Our starting design was a 94-residue minibinder, set against a STAS domain-containing protein from a Leptospiraceae bacterium.

Target: MAFDPELSEEDVIQVEQVDKGIVARILESEVTMFSLPEIRSVLMEIVQKKPTFLILDFARSDYMDSSSIALIFKIQNEILGYQGRFCVTALKPSLKKVLGAVVREDEMAFFETVEEAMQSVTG

Starting binder: SITEEKVEEIAEKVIEEIKSGKSNNKELFEEIIDALEGIKEDPFFGLAKTLKEQIEYFKEGKIDKGIIIDNIELLLFLLKNPEFREKLIDFKNN

The predicted pose of the binder on its target:
């Protein structure tokens, strides 16, 4: 499929304010170095606001490359810097294995659904 | 290793060059590409391969500098924190 130059932020990531935190849902089925810049821009804006928590949902993503891992790592470090909470949901097992090896086990929470992550950050 | 130490030194310079907005330092970009070619095994092989592609796209103005910086910073983190490297190597072998 050819590149669609009319894509907007609403076409790649959906952002929702929830209580004192934010739920960000990745809408791209393939997350690559070409689709990541807009996602990165939105996520960096979010963390600059220092939400109490950020839930990043990958339920609609079928493919991610190592650039995705680097971005997730960057976002985790930003959130850790202001002592916020960062949750990643619906991550494919192969990527969860890689992330689990490069992050401290108590610094990033993995859940299967946004609802489970919400229970963790609000309970 | 000597290759990983060289990548670490060059990576810091590459980050500074990219942050300055310069893409015309051919010697520096070839130097990091050559150093990354020396990385043959995980956990760094995939990251090194992706980064080589990103550097070529950056030289052509086709990729966001933040994406490259994020990848280089992850590489530097892994190079500077051997305890995470050992976990990744052990995981790969099992």
């Amino acid at each position: 499929m050819a590149f669609d130059p009319e894509l907007s932020e609403e076409d790649v990531i959906q952002v929702e304010q929830v209580d004192k935190g934010i739920v960000a849902r990745i809408l791209e089925s393939e997350v690559t170095m070409f689709s990541l810049p807009e996602i990165r821009s939105v996520l960096m804006e979010i963390v600059q606001k220092k939400p109490t928590f950020l839930i990043l949902d990958f339920a609609r993503s079928d493919y991610m490359d190592s650039s995705s891992i680097a971005l997730i790592f960057k976002i985790q470090n930003e959130i850790l810097g202001y002592q916020g909470r960062f949750c990643v949901t619906a991550l494919k097992p192969s990527l969860k294995k890689v992330l689990g090896a490069v992050v401290r086990e108590d610094e990033m929470a993995f859940f299967e659904t946004v609802e489970e992550a919400m229970q963790s950050v609000t309970g | 290793s000597i290759t990983e130490e060289k990548v670490e030194e060059i990576a810091e310079k590459v980050i500074e060059e990219i942050k300055s907005g310069k893409s015309n330092n051919k010697e520096l970009f070839e130097e990091i590409i050559d150093a990354l070619e020396g990385i043959k095994e995980d956990p760094f092989f995939g990251l090194a391969k992706t980064l080589k592609e990103q550097i070529e796209y950056f030289k052509e103005g086709k990729i966001d500098k933040g994406i490259i910086i994020d990848n280089i910073e992850l590489l530097l983190f892994l190079l500077k924190n051997p305890e995470f490297r050992e976990k990744l190597i052990d995981f790969k072998n099992n």

The binder met the target with three helices. Helix 3 lay against the target's M33 and F34 loop and hydrogen bonded to its S66 and S67. Helix 4 ran across the target's R40, A70, F73 and K74, forming salt bridges with the two basic residues, and helix 5 reached its K97, A101 and V102.

All the structures and binding effects here were computed, and none was measured in a laboratory. Each mutant carried replacements in the binder and was compared with the template, the best design up to that point.

## Mutant 1

We began with G66A+I67M, in helix 4. G66 only grazed the target's R40, while I67 rested on its M33, L36, P37 and R40. The predicted verdict was strongly destabilizing for binding. No reliable pose emerged, so we can only infer that this spot disliked the added methyl group, the flexible methionine, or both.

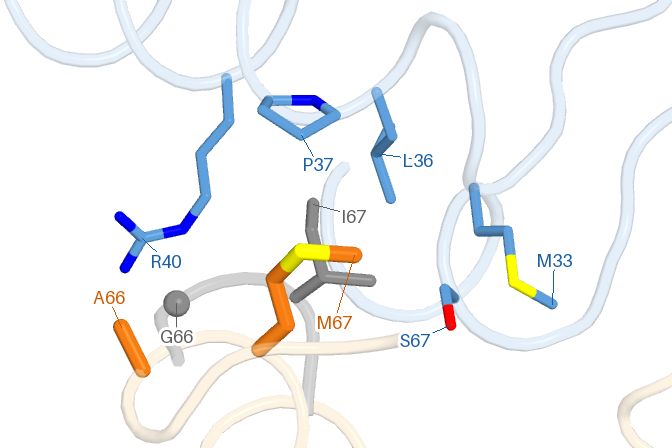
G66A+I67M near the target's M33, L36, P37 and R40, with old side chains gray, new ones orange and target residues blue. Dashes in these pictures mark polar contacts in a single prediction; a bond that most other predictions lack is treated as absent in the text.

## Mutant 2

In I63E+G66Q, the loop residue I63 had touched the target's M33, and G66 again lay near its R40. Following these replacements, the target was predicted to be bound far worse than by the template. The complex could not be modelled with confidence. A charge beside methionine, or bulk in place of glycine, may have been responsible.

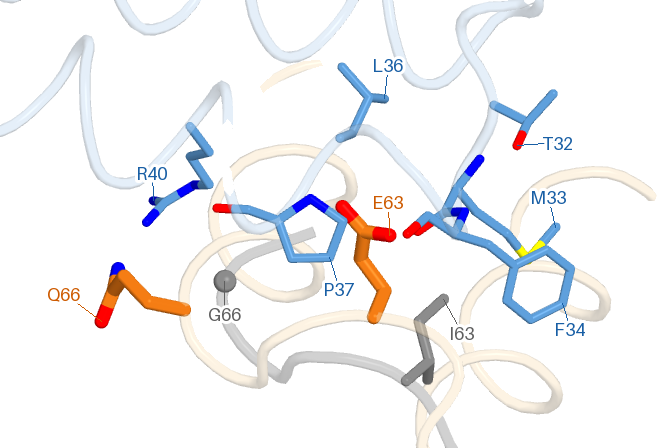
I63E+G66Q, overlaid on the template's pose, near the target's M33, F34, P37 and R40.

## Mutant 3

Next came D70R+L88T. D70 formed a salt bridge with the target's R40 and touched its A70 and K74, while L88 leaned on its A101 and V102. This mutant showed greatly reduced predicted binding and had no dependable pose. Arginine between two positive target residues would plausibly be repelled, though threonine also removed hydrophobic surface.

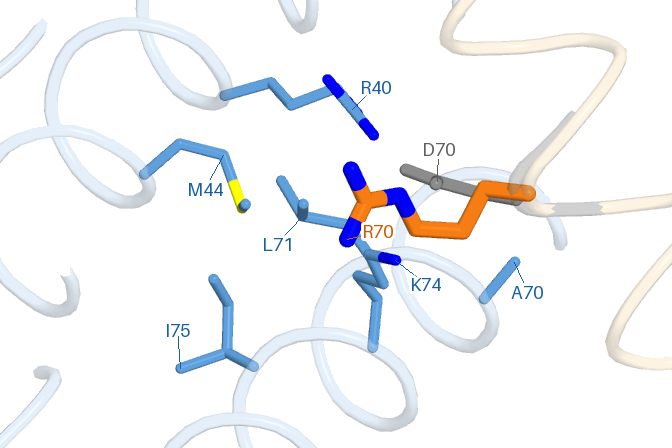
D70R, overlaid on the template's pose, near the target's R40, A70 and K74.

## Mutant 4

E53L+I63V+I67F+F84L changed three residues near the target's M33: E53 brushed it, I63 lay against it, and I67 spanned it and L36, P37 and R40. F84 touched the target's V102 and R104. This form was predicted to perform far worse than the template. With no trustworthy pose, there were no contacts to explain why.

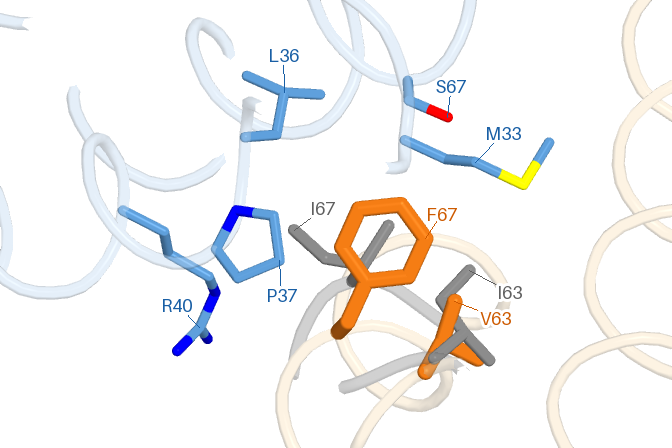
I67F and I63V, overlaid on the template's pose, near the target's M33, L36, P37 and R40.

## Mutant 5

Then we had N71M+K87A. N71 sat against the target's A70, and K87 just reached its A101. The pair greatly improved predicted binding and became the template.

The binder shifted, putting M71 on the target's S66 and A87 on its V98. The binder's D90 gained a salt bridge with the target's K97, although T50 lost its hydrogen bond to the target's S66. Methionine may have tolerated burial better than asparagine, and removing a lysine may have let helix 5 approach the positive K97. Neither replacement was tested alone.

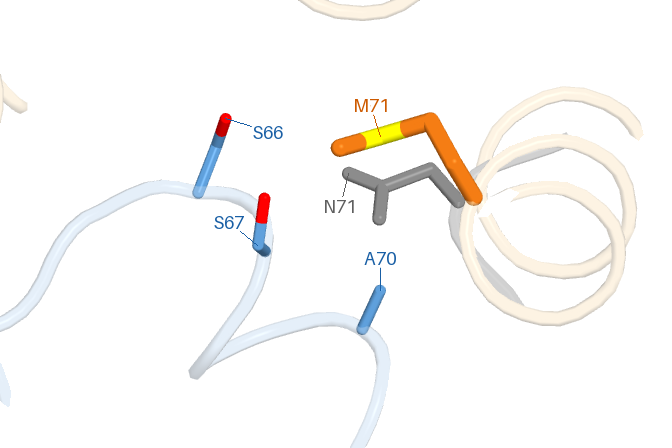
N71M beside the target's S66, S67 and A70.

## Mutant 6

S20A+Y57Q paired S20, which had no lasting target contact, with Y57, which lay on the target's M33 and F34. Predicted affinity stayed about level, so the template was kept. Q57 touched the same two residues, and the binder's E53 joined it on M33, suggesting that an aromatic ring was dispensable there.

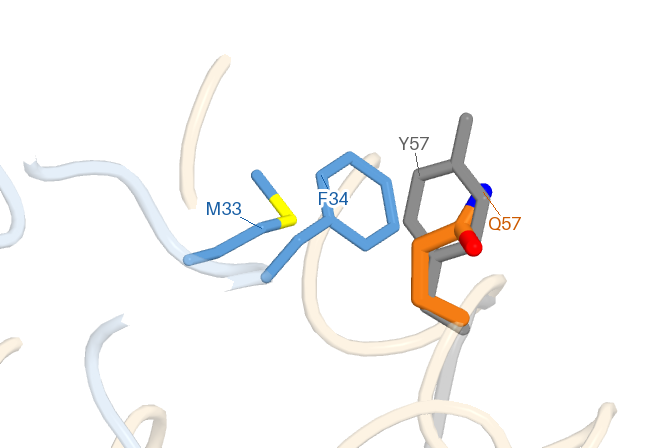
Y57Q beside the target's M33 and F34.

## Mutant 7

In K26P+F91Y, K26 was away from the interface in helix 2, and F91 nestled among the target's D65, I69, L95 and V98. The computed verdict was destabilizing for binding. Yet Y91 kept most of that packing and added a hydrogen bond to the backbone of the target's M64. The contacts did not explain the loss, but proline may have disturbed helix 2.

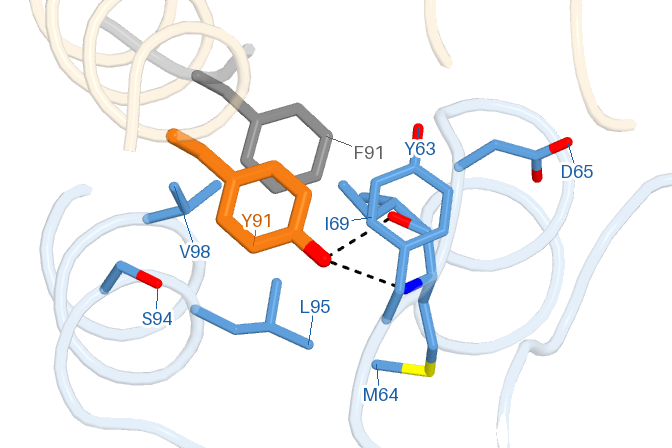
F91Y among the target's M64, I69, S94, L95 and V98.

## Mutant 8

F77Y+F84I altered two rings, F77 on the target's F73 and V102, and F84 on its A101 and V102. Afterwards, the target was expected to be bound about as well as by the template, which stayed in place. Y77 added a hydrogen bond to the backbone of the target's V102, but I84 made only glancing contact and D90 lost its salt bridge. Gains and losses may have cancelled.

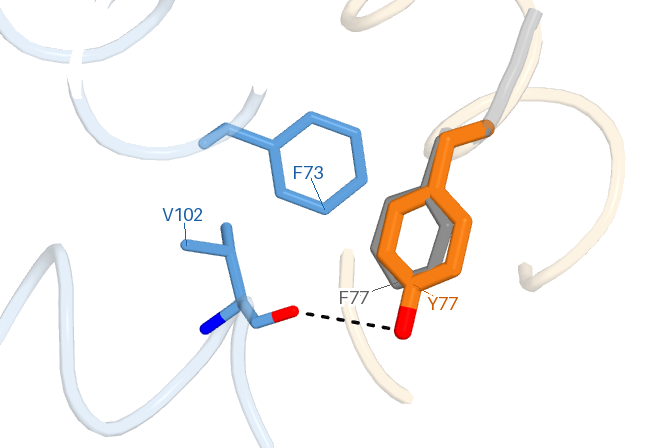
F77Y beside the target's F73 and V102.

## Mutant 9

With M71T+E73W+L74V+A87Y, every position was in contact: M71 with the target's S66, E73 with its K74 through a salt bridge, L74 with its A70, and A87 with its V98. The mutant showed sharply reduced predicted binding, with no credible pose. Shorter side chains at 71 and 74, the missing acid, or crowding at 87 could each have contributed.

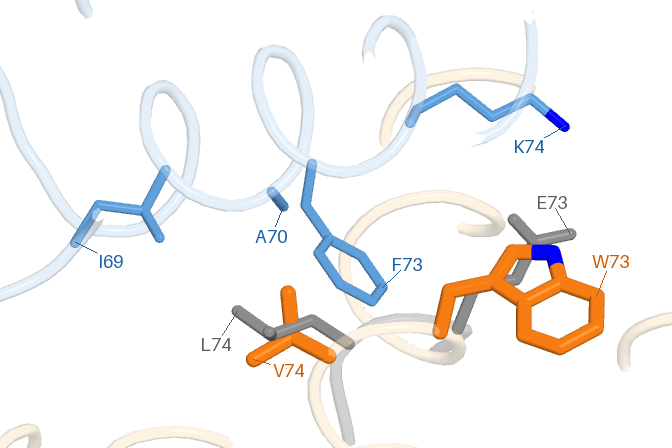
L74V and E73W, overlaid on the template's pose, near the target's A70, F73 and K74.

## Mutant 10

F77I+F91Y changed F77, on the target's F73 and V102, and F91, on its D65, I69, L95 and V98. This form was predicted to perform better than the template, and it took over that role.

I77 kept both contacts, Y91 again bonded to the backbone of the target's M64, and F84 gained the target's F73 and V98. Tyrosine's hydroxyl plausibly anchored a ring already in hydrophobic surroundings. This made proline the likelier problem in mutant 7, though it did not separate tyrosine's contribution from isoleucine's.

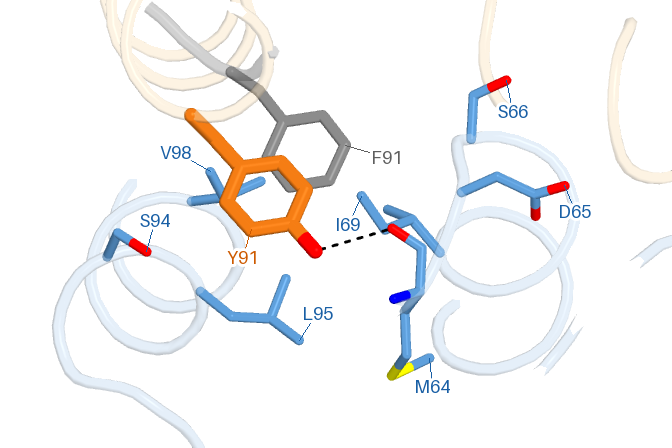
F91Y among the target's M64, I69, S94, L95 and V98.

## Mutant 11

Consider Y57F+N81Y+F84H+A87I. Y57 touched the target's M33, N81 its V102, F84 its F73, V98 and V102, and A87 its K97 and V98. Together these greatly weakened predicted binding. The pose moved, and Y81 lost steady contact. H84 hydrogen bonded to the backbone of the target's A101 but left its F73 and V98. A polar ring at 84 and extra bulk at 87 may have unseated helix 5.

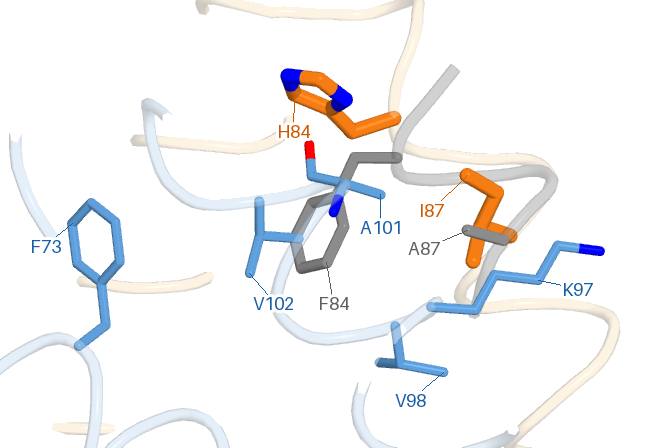
F84H and A87I near the target's F73, K97, V98, A101 and V102.

## Mutant 12

D70L+Y91L replaced the acid paired with the target's R40 and the tyrosine bonded to its M64 backbone. Predicted affinity sank far below the template's. L70 still lay against the target's R40 and K74 but could not balance their charge, and L91 reached only its S94 and V98. Losing either polar anchor could have been costly.

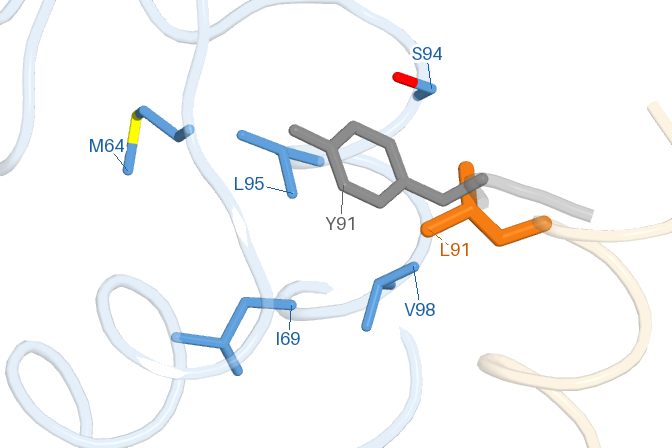
Y91L near the target's M64, I69, S94, L95 and V98.

## Mutant 13

T50S+I77V trimmed one carbon from each of two side chains. T50 skimmed the target's S66 and S67, and I77 bridged its F73 and V102. The modelled verdict was strongly destabilizing for binding. S50 had no steady contact, and V77 held V102 but lost F73. Both may simply have been too small, though such modest contact changes hardly explained the size of the effect.

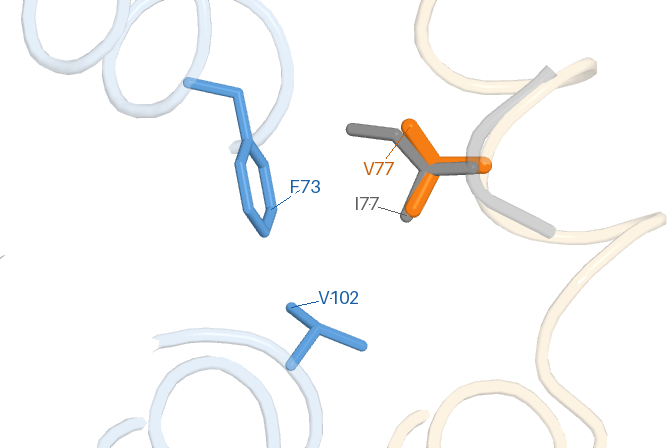
I77V near the target's F73 and V102.

## Mutant 14

In D70E+M71R, D70 had paired with the target's R40, and M71 had rested on its S66 and S67. Following these replacements, the target was predicted to be bound much worse, and no convincing pose was found. Glutamate kept the charge but changed its reach, while arginine may have forced a charge into a largely buried spot.

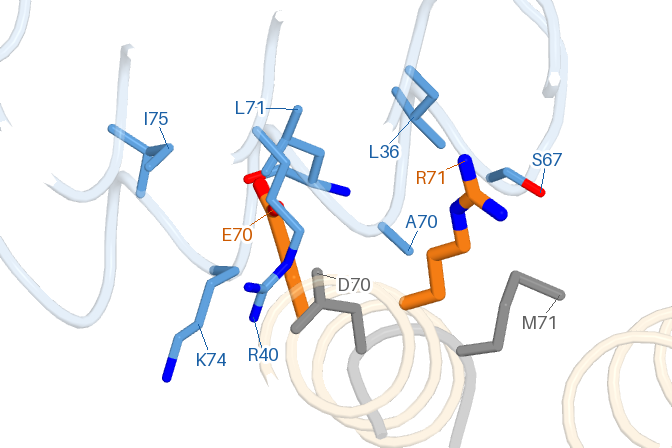
D70E+M71R, overlaid on the template's pose, near the target's R40, S67, A70 and K74.

## Mutant 15

F84H+Y91R changed the rings on either side of the target's V98: F84 also touched its F73 and V102, and Y91 its M64, I69, S94 and L95. The mutant showed reduced predicted binding. In a shifted pose, H84 kept only V102, and R91 lay close to the target's K97. Repulsion and lost packing were likely causes, perhaps softened by the binder's F45 moving onto the target's I69 and L95.

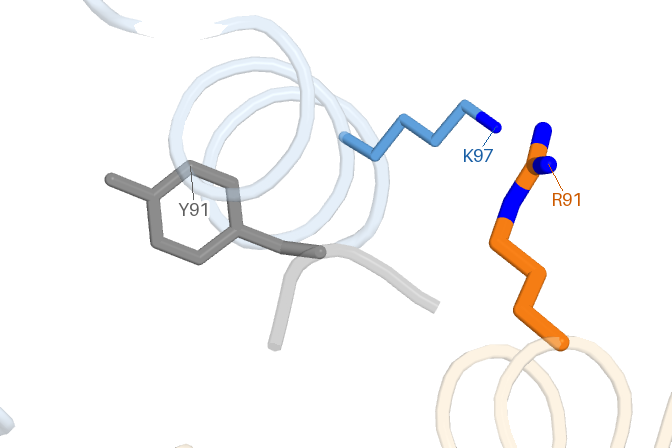
Y91R near the target's K97, with the old binder overlaid on the new pose.

## Mutant 16

L74M+L88M exchanged two leucines. L74 sat on the target's S66, A70 and F73, while L88 lightly touched its I69 and V98. This form was predicted to perform far worse than the template and gave no reliable pose. Both positions stayed hydrophobic, so leucine's branched shape may have mattered, at the interface or within the binder's fold.

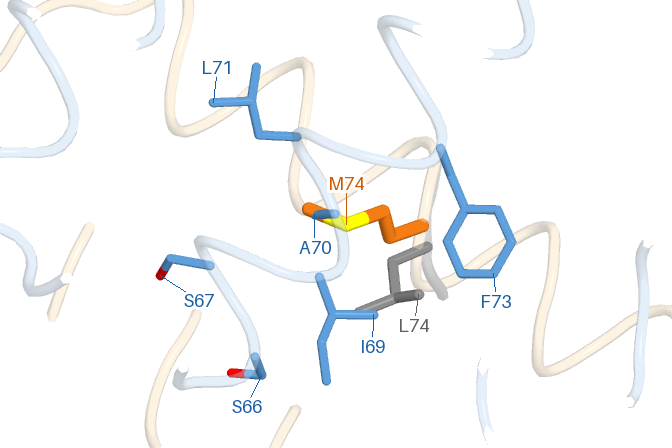
L74M, overlaid on the template's pose, near the target's S66, A70 and F73.

## Mutant 17

In I18L+Q54L+L78A+D90E, neither I18 nor L78 had steady target contact. Q54 touched the target's M33 and hydrogen bonded to its S67, and D90 barely reached its K97. The combination improved predicted binding and became the template.

L54 packed against both M33 and S67, E90 formed a salt bridge with K97, and T50 regained its hydrogen bond to the target's S66. Leucine plausibly suited the methionine, and the longer acid reached the lysine more easily, but no replacement was isolated.

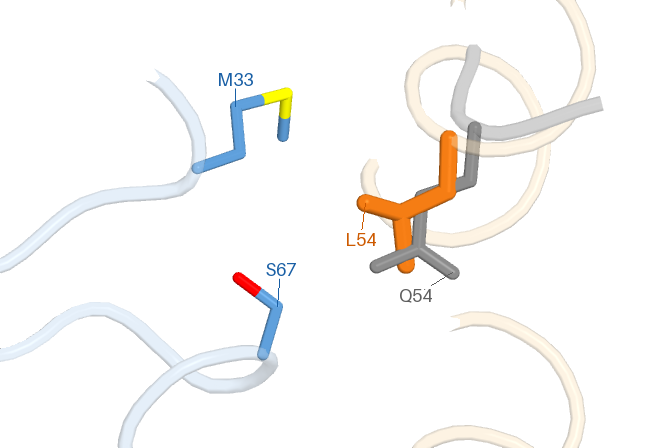
Q54L beside the target's M33 and S67.

## What the predictions favored

Mutant 17 was the best design overall, with a confidently modelled interface and far better predicted binding than the start. It carried I18L+Q54L+N71M+F77I+L78A+K87A+D90E+F91Y.

Final binder: SITEEKVEEIAEKVIEELKSGKSNNKELFEEIIDALEGIKEDPFFGLAKTLKELIEYFKEGKIDKGIIIDMIELLLIALKNPEFREALIEYKNN

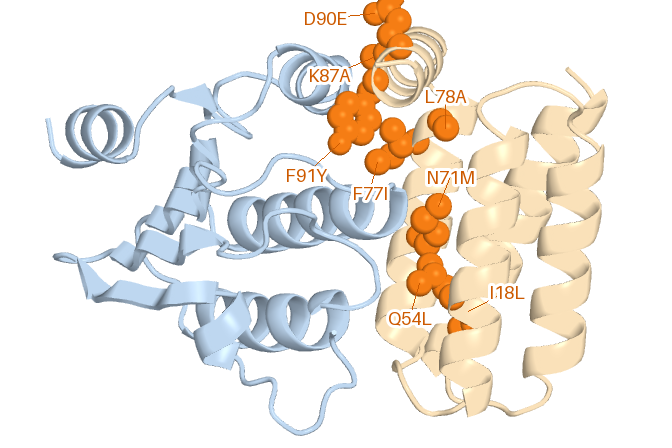
The whole final complex, with the target pale blue, the binder pale orange and side chains that differ from the start as orange spheres.

Because replacements always came in groups, the lesson at any one position remains an inference. The predictions favored a hydrophobic core of binder residues: M71 on the target's S66 and S67, L74 on its A70 and F73, and I77 and F84 on its F73 and V102, with a small A87 against its V98. At the far end, they favored L54 on the target's M33 and I67 on its L36, P37 and R40, while position 57 tolerated glutamine.

Around that core, they favored well-placed polar partners: D70 for the target's R40, E90 for its K97, T50 for its S66, and Y91 packing on its I69 and L95 while bonding to its M64 backbone.

They argued against positive charge at binder positions 70, 71 and 91, side chains in place of G66, histidine at 84, bulk at 87, valine at 74 or 77, and proline in helix 2. Even exchanges as mild as leucine to methionine called for caution, since shape appeared to matter along with chemistry.